# Mutating a minibinder against a Burkholderiales alpha/beta hydrolase

The binder covers an exposed beta-strand edge on its target, an alpha/beta hydrolase from Burkholderiales, along with the neighboring helices and loops. This surface mixes nonpolar patches with acidic and basic side chains.

Target sequence: MAAVKDVGAQAVHIGRPDWSGEYECVAHPLGAVALPQFDATPGAGPSMRQLSDVLHGCGFATLVVDLQPPEDEGDLTRLSQHLVDMLGWLHDRHAGVDVGLFGARLLASAALQAVAQRPGIAAAVVTRSASPALVSAQLSRVQAATLLIVGDDDAALLQSHRAALRVLTCSKRLEVVPGAGLWFDELGARETVAHLAGAWFMRHLAAGRLQ

Starting binder, 76 residues: GPEKEMLLESEEHYYRVAVLRNAGGRLFVQFTITDKETGEEISYIFIKSQLNINFPRLPEDVRDLIREARRRGVLD

Computed backbone of the complex, before any changes:
Amino acid sequence: MAAVKDVGAQAVHIGRPDWSGEYECVAHPLGAVALPQFDATPGAGPSMRQLSDVLHGCGFATLVVDLQPPEDEGDLTRLSQHLVDMLGWLHDRHAGVDVGLFGARLLASAALQAVAQRPGIAAAVVTRSASPALVSAQLSRVQAATLLIVGDDDAALLQSHRAALRVLTCSKRLEVVPGAGLWFDELGARETVAHLAGAWFMRHLAAGRLQ
Amino acid sequence: GPEKEMLLESEEHYYRVAVLRNAGGRLFVQFTITDKETGEEISYIFIKSQLNINFPRLPEDVRDLIREARRRGVLD
């Protein structure tokens, strides 16, 4: 049984066989967003709290999912399946609303693979510091409105994002955050990501409600 | 809509400079370059107070946009 525990007035812990997470709902959500992460390290700060707060202010429910880092870097397929499963959970919980997906670094690449392999499973995806070359052969299948966010520290990575933008056939945008590295832990970088992600999900999950 | 905006055009590109405010009142600047031939669109975005620190890291065409935006009073 998926145990639902009250961990506060608005948060519920979800235990599943393959993943666990914290679900937070708002009244009458406009949509729901999946936020996978590997365990947060102390001192790095929980980037998902800031993003979750912005999304709740936009009217979205959130599911923050804790995953174990893979032992092998080639385990992208298993990560993608976990993301498909969490999106399925959100669909079951929120019949009638669109769902979105955010992913950072390896989970950004897994997010792109998931939405490419299961077209239509998410209405929007936001990536931060993806490695688009890992999934480049599948990008033309993505239907989700796709926001790619990348810093400027790695010119080759920026070039791979430009190539990915050209291959994508969905609604798409590339945002470059100067001064940000792969972790986006520089001053203002996480706030910038939260702003960008919130705006994208508002545009693509809640468009009919905003019109 | 943006609080301030500048639109420019060259033979090869459309350019947009925007000053945006989020729900928390924080100002961002966004510089968008669109290739007319391919339609490729890339933006650079950051907190407005970091403009001077970020300036030397930006591509030359974005730096030119900032200079012009300052001349027109869109950026300070």
């Amino acid at each position: 049984m998926a145990a639902v525990k009250d961990v506060g007035a608005q948060a519920v812990h979800i235990g599943r066989p393959d993943w666990s997470g914290e679900y937070e709902c708002v009244a009458h959500p406009l949509g729901a967003v999946a936020l996978p992460q590997f365990d947060a390290t102390p001192g790095a700060g929980p980037s998902m709290r800031q993003l979750s707060d912005v999304l709740h202010g936009c009217g979205f429910a959130t599911l923050v999912v804790d995953l174990q880092p893979p032992e092998d870097e080639g385990d992208l397929t298993r990560l993608s399946q976990h993301l498909v499963d969490m999106l399925g959970w959100l669909h079951d919980r929120h019949a009638g609303v669109d769902v979105g997906l955010f992913g950072a670094r390896l989970l950004a690449s897994a997010a792109l693979q998931a939405v490419a392999q299961r077209p239509g499973i998410a209405a929007a995806v936001v990536t931060r510091s993806a490695s688009p070359a890992l999934v480049s052969a599948q990008l033309s299948r993505v239907q989700a409105a796709t926001l790619l966010i990348v810093g400027d520290d790695d010119a080759a990575l920026l070039q791979s994002h430009r190539a990915a933008l050209r291959v994508l056939t969905c609604s798409k945008r590339l945002e470059v955050v100067p001064g940000a590295g792969l972790w986006f832990d520089e001053l203002g970088a996480r706030e910038t990501v939260a702003h960008l992600a919130g705006a994208w999900f508002m545009r693509h999950l809640a468009a009919g409600r905003l019109q | 809509g943006p609080e301030k905006e500048m639109l420019l055009e060259s033979e090869e590109h459309y350019y947009r400079v925007a000053v945006l405010r989020n729900a928390g009142g924080r100002l961002f600047v966004q510089f968008t370059i669109t290739d007319k031939e391919t339609g490729e669109e890339i933006s650079y975005i950051f907190i407005k107070s970091q403009l001077n620190i970020n300036f030397p890291r930006l591509p030359e065409d974005v730096r030119d946009l900032i200079r012009e935006a300052r001349r027109r009073g869109v950026l300070d």

The binder's fourth strand pairs with the target's backbone at Leu174 and Val176, while its second and third strands meet the target helix carrying Glu191 and His195. All structures and binding outcomes here are computed, not measured.

Every mutation is in the binder. Each mutant is built on, and compared with, the best design so far, called the parent.

## Glu40Gln + Ile45Arg

Does Glu40Gln + Ile45Arg favor binding or disfavor it?

Result: It strongly disfavors predicted binding, and the parent stays.

In the parent, Glu40 forms a salt bridge with target Arg166, and Ile45 rests against target Glu175, Thr192 and Leu196. The mutant has no reliable modeled placement. Neutralizing the acid and pushing a long, charged arginine into a partly nonpolar site could both contribute.

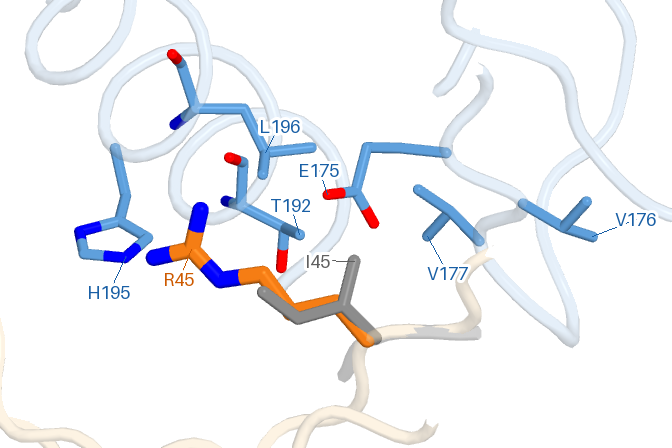
Ile45Arg overlaid on the parent's pose near target Glu175, Thr192 and Leu196, with the old side chain gray, the new one orange and target residues blue. Only one of the repeated predictions is pictured each time, with dashes for its possible hydrogen bonds; the text follows the consensus of the predictions, so the two can differ.

## Arg26His + Tyr44Arg

Does binding rise after Arg26His + Tyr44Arg?

Result: No, it is predicted to fall. Neither mutation is kept.

His26 still touches target Glu191, but a hydrogen bond replaces arginine's salt bridge. Arg44 lies against target Val176 and Pro178, as tyrosine does. Farther away, binder Arg57 loses its salt bridges to target Asp152 and Asp153, so poorer charge pairing may explain the decline.

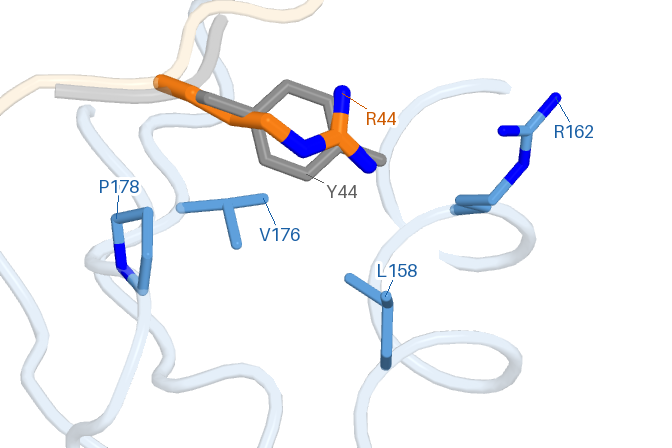
Tyr44Arg with target Arg162, Val176 and Pro178.

## Ile42Tyr + Ile47Tyr

What's the binding verdict on Ile42Tyr + Ile47Tyr?

Result: Unfavorable, with much weaker predicted binding. The parent stands.

Both positions lie on the pairing strand. Tyr42 keeps isoleucine's contacts with target Arg162 and Leu174. Tyr47 stays on target Gly188 and adds packing and a hydrogen bond to target Glu191, while binder Arg26 stops packing there. The contacts do not explain so large a drop, though the rings may fit less comfortably than isoleucines.

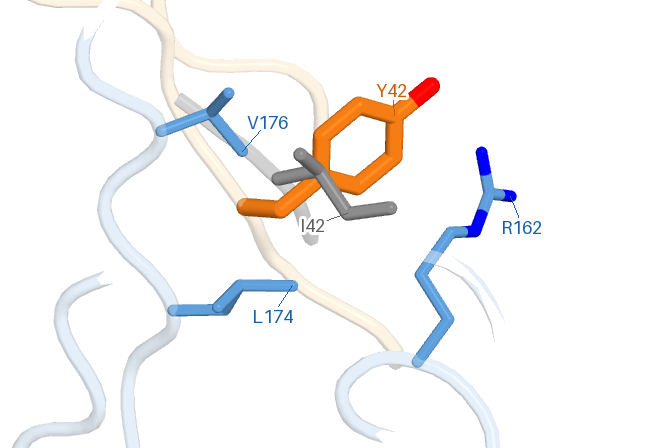
Ile42Tyr with target Arg162, Leu174 and Val176.

## Glu40Lys + Glu41Tyr

Is binding favored or disfavored by Glu40Lys + Glu41Tyr?

Result: Heavily disfavored in the prediction, so the mutant is dropped.

The parent's Glu40 and Glu41 pair with target Arg166 and Arg173, respectively. Lysine reverses one charge and tyrosine removes the other, probably spoiling the match with this basic patch. No dependable bound structure emerges to confirm that.

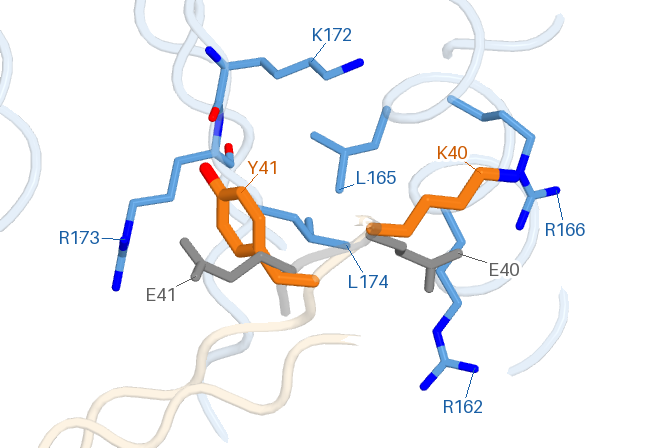
Glu40Lys + Glu41Tyr overlaid on the parent's pose near target Arg166, Lys172 and Arg173.

## Glu40Arg + Ile47Ser

Does Glu40Arg + Ile47Ser raise binding?

Result: No, computed binding falls steeply. The parent is unchanged.

The mutant cannot be placed with confidence. Arginine may be repelled by target Arg166, the partner of the parent's Glu40, while a small, polar serine would offer less surface than Ile47 to cover target Gly188.

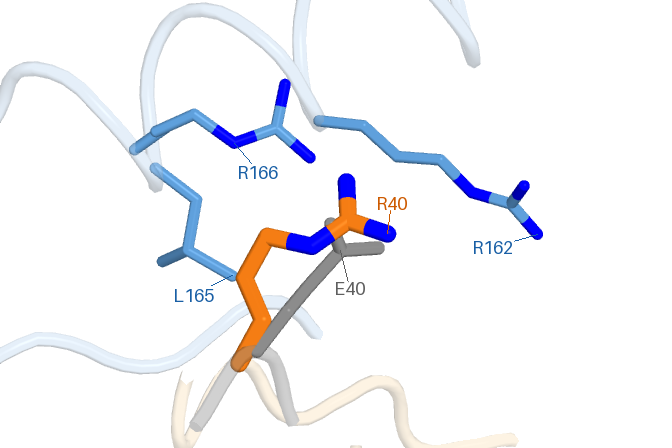
Glu40Arg overlaid on the parent's pose near target Arg162, Leu165 and Arg166.

## Phe28Ala + Phe55Tyr

What's the verdict on Phe28Ala + Phe55Tyr?

Result: Favorable, with stronger predicted binding. This mutant becomes the parent.

On the third strand, Phe28 leans on target Glu191, Thr192 and His195, whereas Ala28 makes no lasting contact. Binder Leu20 now reaches target His195, and binder Asn22 and Ala23 settle against target Glu191, perhaps because the ring is gone. Binder Arg26 stops packing on that glutamate, and binder Gln50 loses its hydrogen bond to the backbone of target Leu187.

At loop position 55, neither ring touches the target steadily. The contacts do not reveal which mutation supplies the gain.

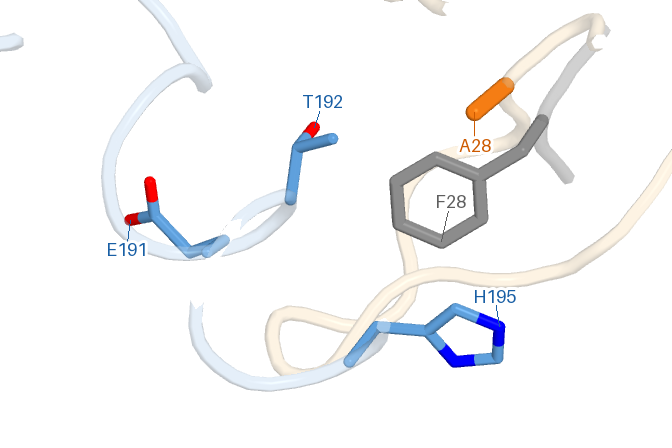
Phe28Ala with target Glu191, Thr192 and His195.

## Gly24Ala + Ile47Phe

Does Gly24Ala + Ile47Phe favor binding or disfavor it?

Result: It disfavors modeled binding and is not carried forward.

Loop position 24 only grazes the target either way. Phe47 keeps the contact with target Gly188 and extends to target Glu191. Binder Leu20 and Ala23 lose their packing on the target helix, while binder Asn22 switches to hydrogen bonding with target Glu191 and resting on His195. As with Tyr47, a ring here may disturb its neighbors.

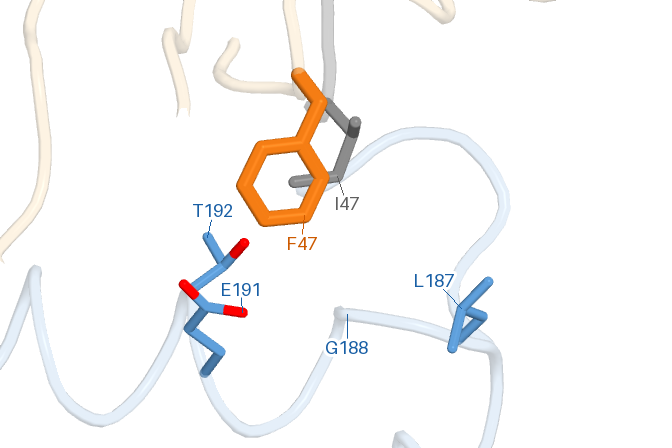
Ile47Phe with target Leu187, Gly188 and Glu191.

## Glu40Arg + Tyr44Phe

Does binding rise with Glu40Arg + Tyr44Phe?

Result: No, it is expected to fall sharply. The parent stays.

In this parent, Glu40 rests on target Leu165, and Tyr44 hydrogen bonds to target Arg162 while covering Val176 and Pro178. Phenylalanine lacks tyrosine's hydroxyl, and arginine brings positive charge to a basic region. Either could matter, but the mutant yields no trustworthy pose.

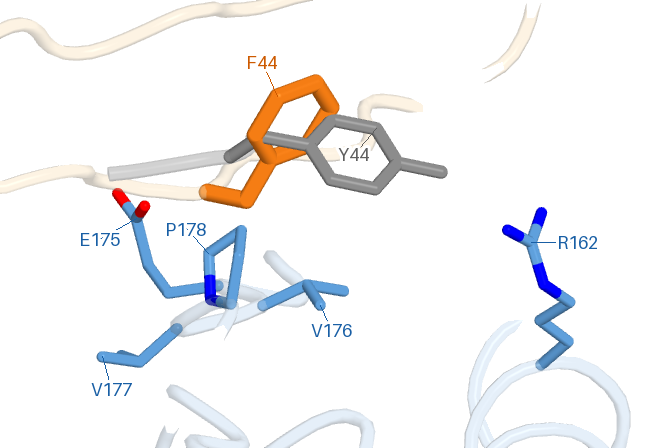
Tyr44Phe overlaid on the parent's pose near target Arg162, Val176 and Pro178.

## Ala23Ser + Glu41Gly

What's the binding verdict on Ala23Ser + Glu41Gly?

Result: Unfavorable, with weaker computed binding. Both mutations are discarded.

The loop residue Ala23 sits against target Gln50 and Glu191, whereas Ser23 merely brushes target Val54. Gly41 loses glutamate's salt bridge to target Arg173 and its backbone hydrogen bond to target Leu174, suggesting that flexible glycine loosens the strand. Binder Tyr55 gains a hydrogen bond to target Asp152, but binder Ile47 and Asn54 lose their packing.

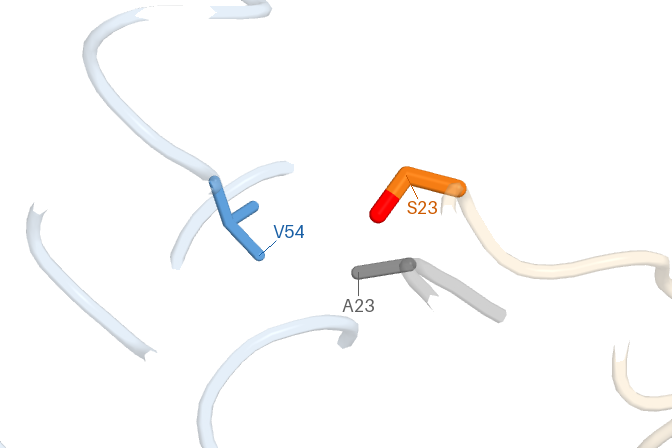
Ala23Ser near target Val54, with the parent overlaid on the mutant's pose.

## Ala23Thr + Glu40Lys

Does Ala23Thr + Glu40Lys help binding or hinder it?

Result: It greatly hinders predicted binding, so the parent remains.

The mutant's position on the target is uncertain. Branched threonine may crowd the spot where Ala23 meets target Gln50 and Glu191. Lysine replaces the acid beside target Leu165, where target Arg166 and Lys172 could repel it.

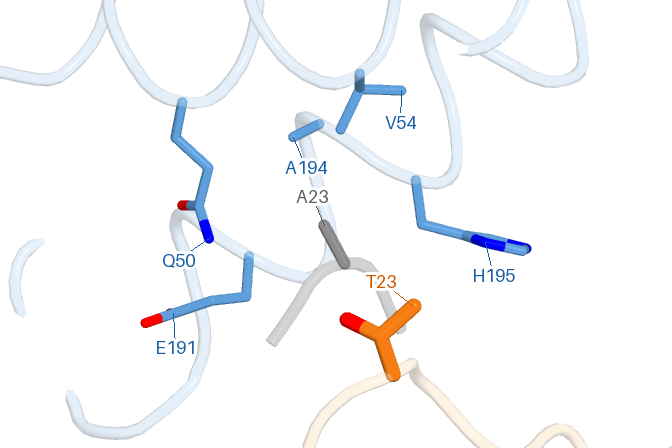
Ala23Thr overlaid on the parent's pose near target Gln50, Val54 and Glu191.

## Gln30Pro + Gln50Leu

Does binding increase after Gln30Pro + Gln50Leu?

Result: No, the prediction is a large decrease. The mutant is set aside.

Binder Gln30 hydrogen bonds to target Glu175, while binder Gln50, in a loop, only skims target Leu187. No convincing complex is found for the mutant. Proline lacks both glutamine's amide and a backbone NH, so it may remove that bond and distort the third strand. The leucine's share is unknown.

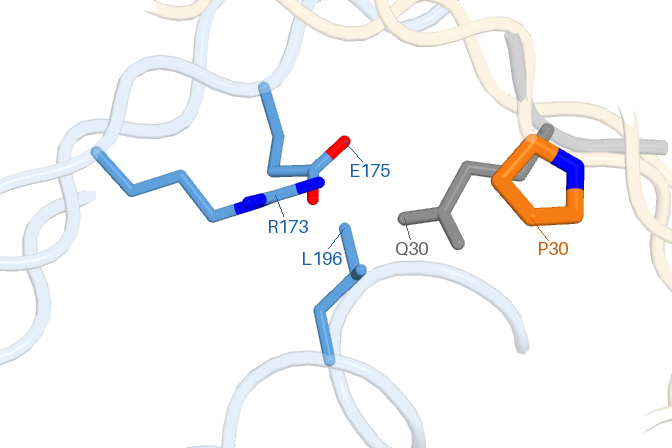
Gln30Pro with target Arg173, Glu175 and Leu196.

## Gln30Glu + Tyr44Ser

What's the verdict on Gln30Glu + Tyr44Ser?

Result: Unfavorable, with far weaker modeled binding. The parent is retained.

Glu30 would put a negative charge where glutamine hydrogen bonds to the acidic target Glu175. Ser44 has no ring to cover target Val176 and Pro178 and is probably too short to reach target Arg162. These are inferences from the parent, since the mutant has no reliable pose.

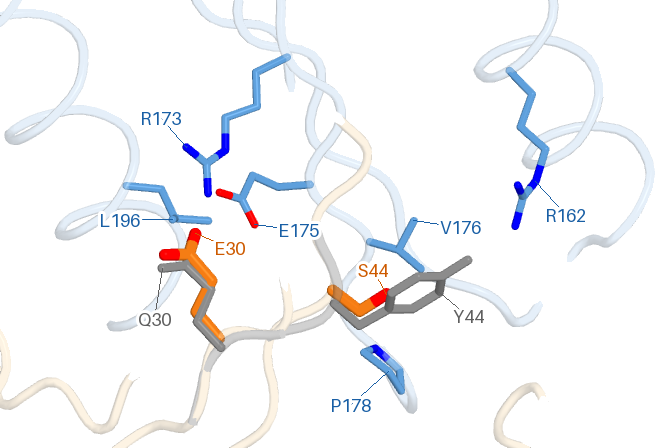
Gln30Glu + Tyr44Ser overlaid on the parent's pose near target Arg162, Glu175, Val176 and Pro178.

## Ala28Phe + Glu40Asp

Does Ala28Phe + Glu40Asp favor binding or disfavor it?

Result: It strongly favors predicted binding. This mutant is the new parent, with Tyr55 carried along.

The restored Phe28 lies against target Thr192 and His195, which alanine does not steadily reach. Asp40 keeps the contact with target Leu165 and adds a salt bridge to target Lys172, suggesting that the shorter acid suits this spot.

The helix packing by binder Leu20, Asn22 and Ala23 disappears. Instead, Asn22 hydrogen bonds to target Glu191, binder Arg26 packs there again, and binder Ile45 regains target Glu175. Either mutation, or both, may drive the gain.

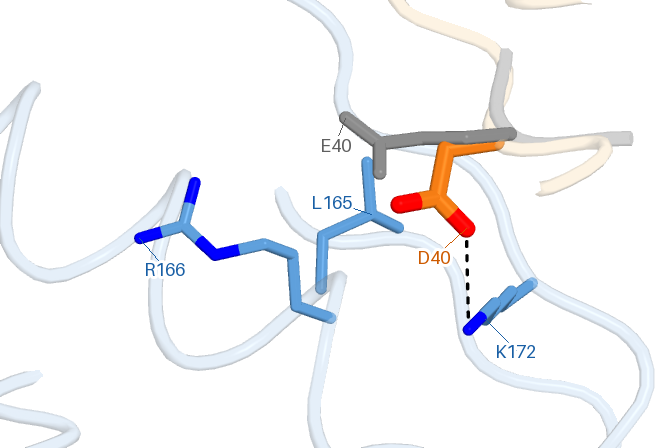
Glu40Asp with target Leu165, Arg166 and Lys172.

## Ile45Glu + Tyr55Glu

Does binding rise after Ile45Glu + Tyr55Glu?

Result: No, computed binding falls. The parent stays.

Glu45 preserves the backbone bond to target Val176 and the packing on Thr192 and Leu196, and adds a hydrogen bond to target His195. However, its charge sits close to target Glu175.

In this parent, Tyr55 covers target Asp152, Pro178 and Gly179, hydrogen bonding to the aspartate and the glycine backbone. Glu55 keeps only the proline contact, and binder Arg57 loses its salt bridge to target Asp152. Both new acids appear poorly matched to acidic surroundings.

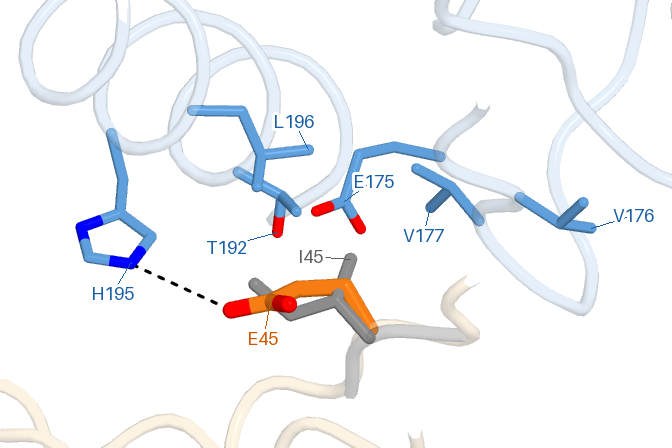
Ile45Glu with target Glu175, Thr192, His195 and Leu196.

## Asp40Gln + Ile42Leu

What's the binding verdict on Asp40Gln + Ile42Leu?

Result: Unfavorable, with much weaker predicted binding. Neither mutation is kept.

Gln40 trades the salt bridge to target Lys172 for a hydrogen bond to the backbone of target Leu165 and contact with Arg166. Ile42 spans target Arg162, Leu165 and Leu174, but differently branched leucine holds only Leu174. Binder Tyr44 and Tyr55 also lose their hydrogen bonds to target Arg162 and Asp152, respectively. New contacts elsewhere apparently cannot offset these changes in charge and shape.

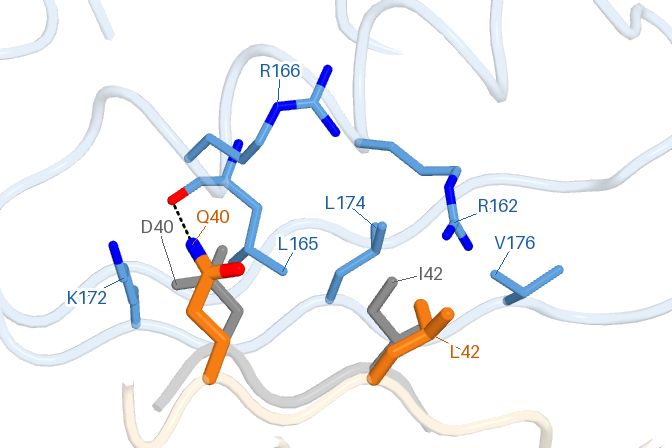
Asp40Gln + Ile42Leu with target Arg162, Leu165, Arg166, Lys172 and Leu174.

## The final design: Glu40Asp + Phe55Tyr

The best design overall is the Ala28Phe + Glu40Asp mutant. With Phe28 restored, it differs from the start only by Glu40Asp + Phe55Tyr. It is predicted to bind far better than the start, and its interface is modeled with confidence.

Final sequence: GPEKEMLLESEEHYYRVAVLRNAGGRLFVQFTITDKETGDEISYIFIKSQLNINYPRLPEDVRDLIREARRRGVLD

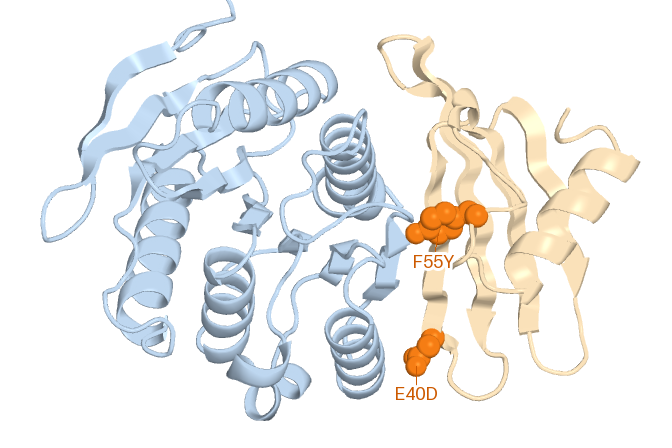
The final complex, with the target pale blue, the binder pale orange and the Glu40Asp and Phe55Tyr side chains as orange spheres.

## What this target wants from a binder

The predictions favor a binder strand whose residues 41, 43 and 45 pair with the backbone of target Leu174 and Val176. Because the mutations come in pairs, individual side-chain preferences are inferred.

Toward the target's basic patch, they favor acids: Asp40 for target Lys172 and Glu41 for target Arg173. Along the strand, they favor isoleucines at 42, 45 and 47, and Tyr44 for both its ring and its hydroxyl. Beside it, neutral Gln30 suits target Glu175, while Arg26 and Phe28 meet the target helix, although Ala28 also appears in an improved design. In the binder's loop, Tyr55 and Arg57 complement the region around target Asp152 and Asp153.

The predictions argue most consistently against losing the acid at binder position 40, since every mutant with glutamine, lysine or arginine there fares far worse. They also discourage acids at binder positions 30, 45 and 55, arginine at 45, rings at 42 and 47, and proline or glycine in the contacting strands.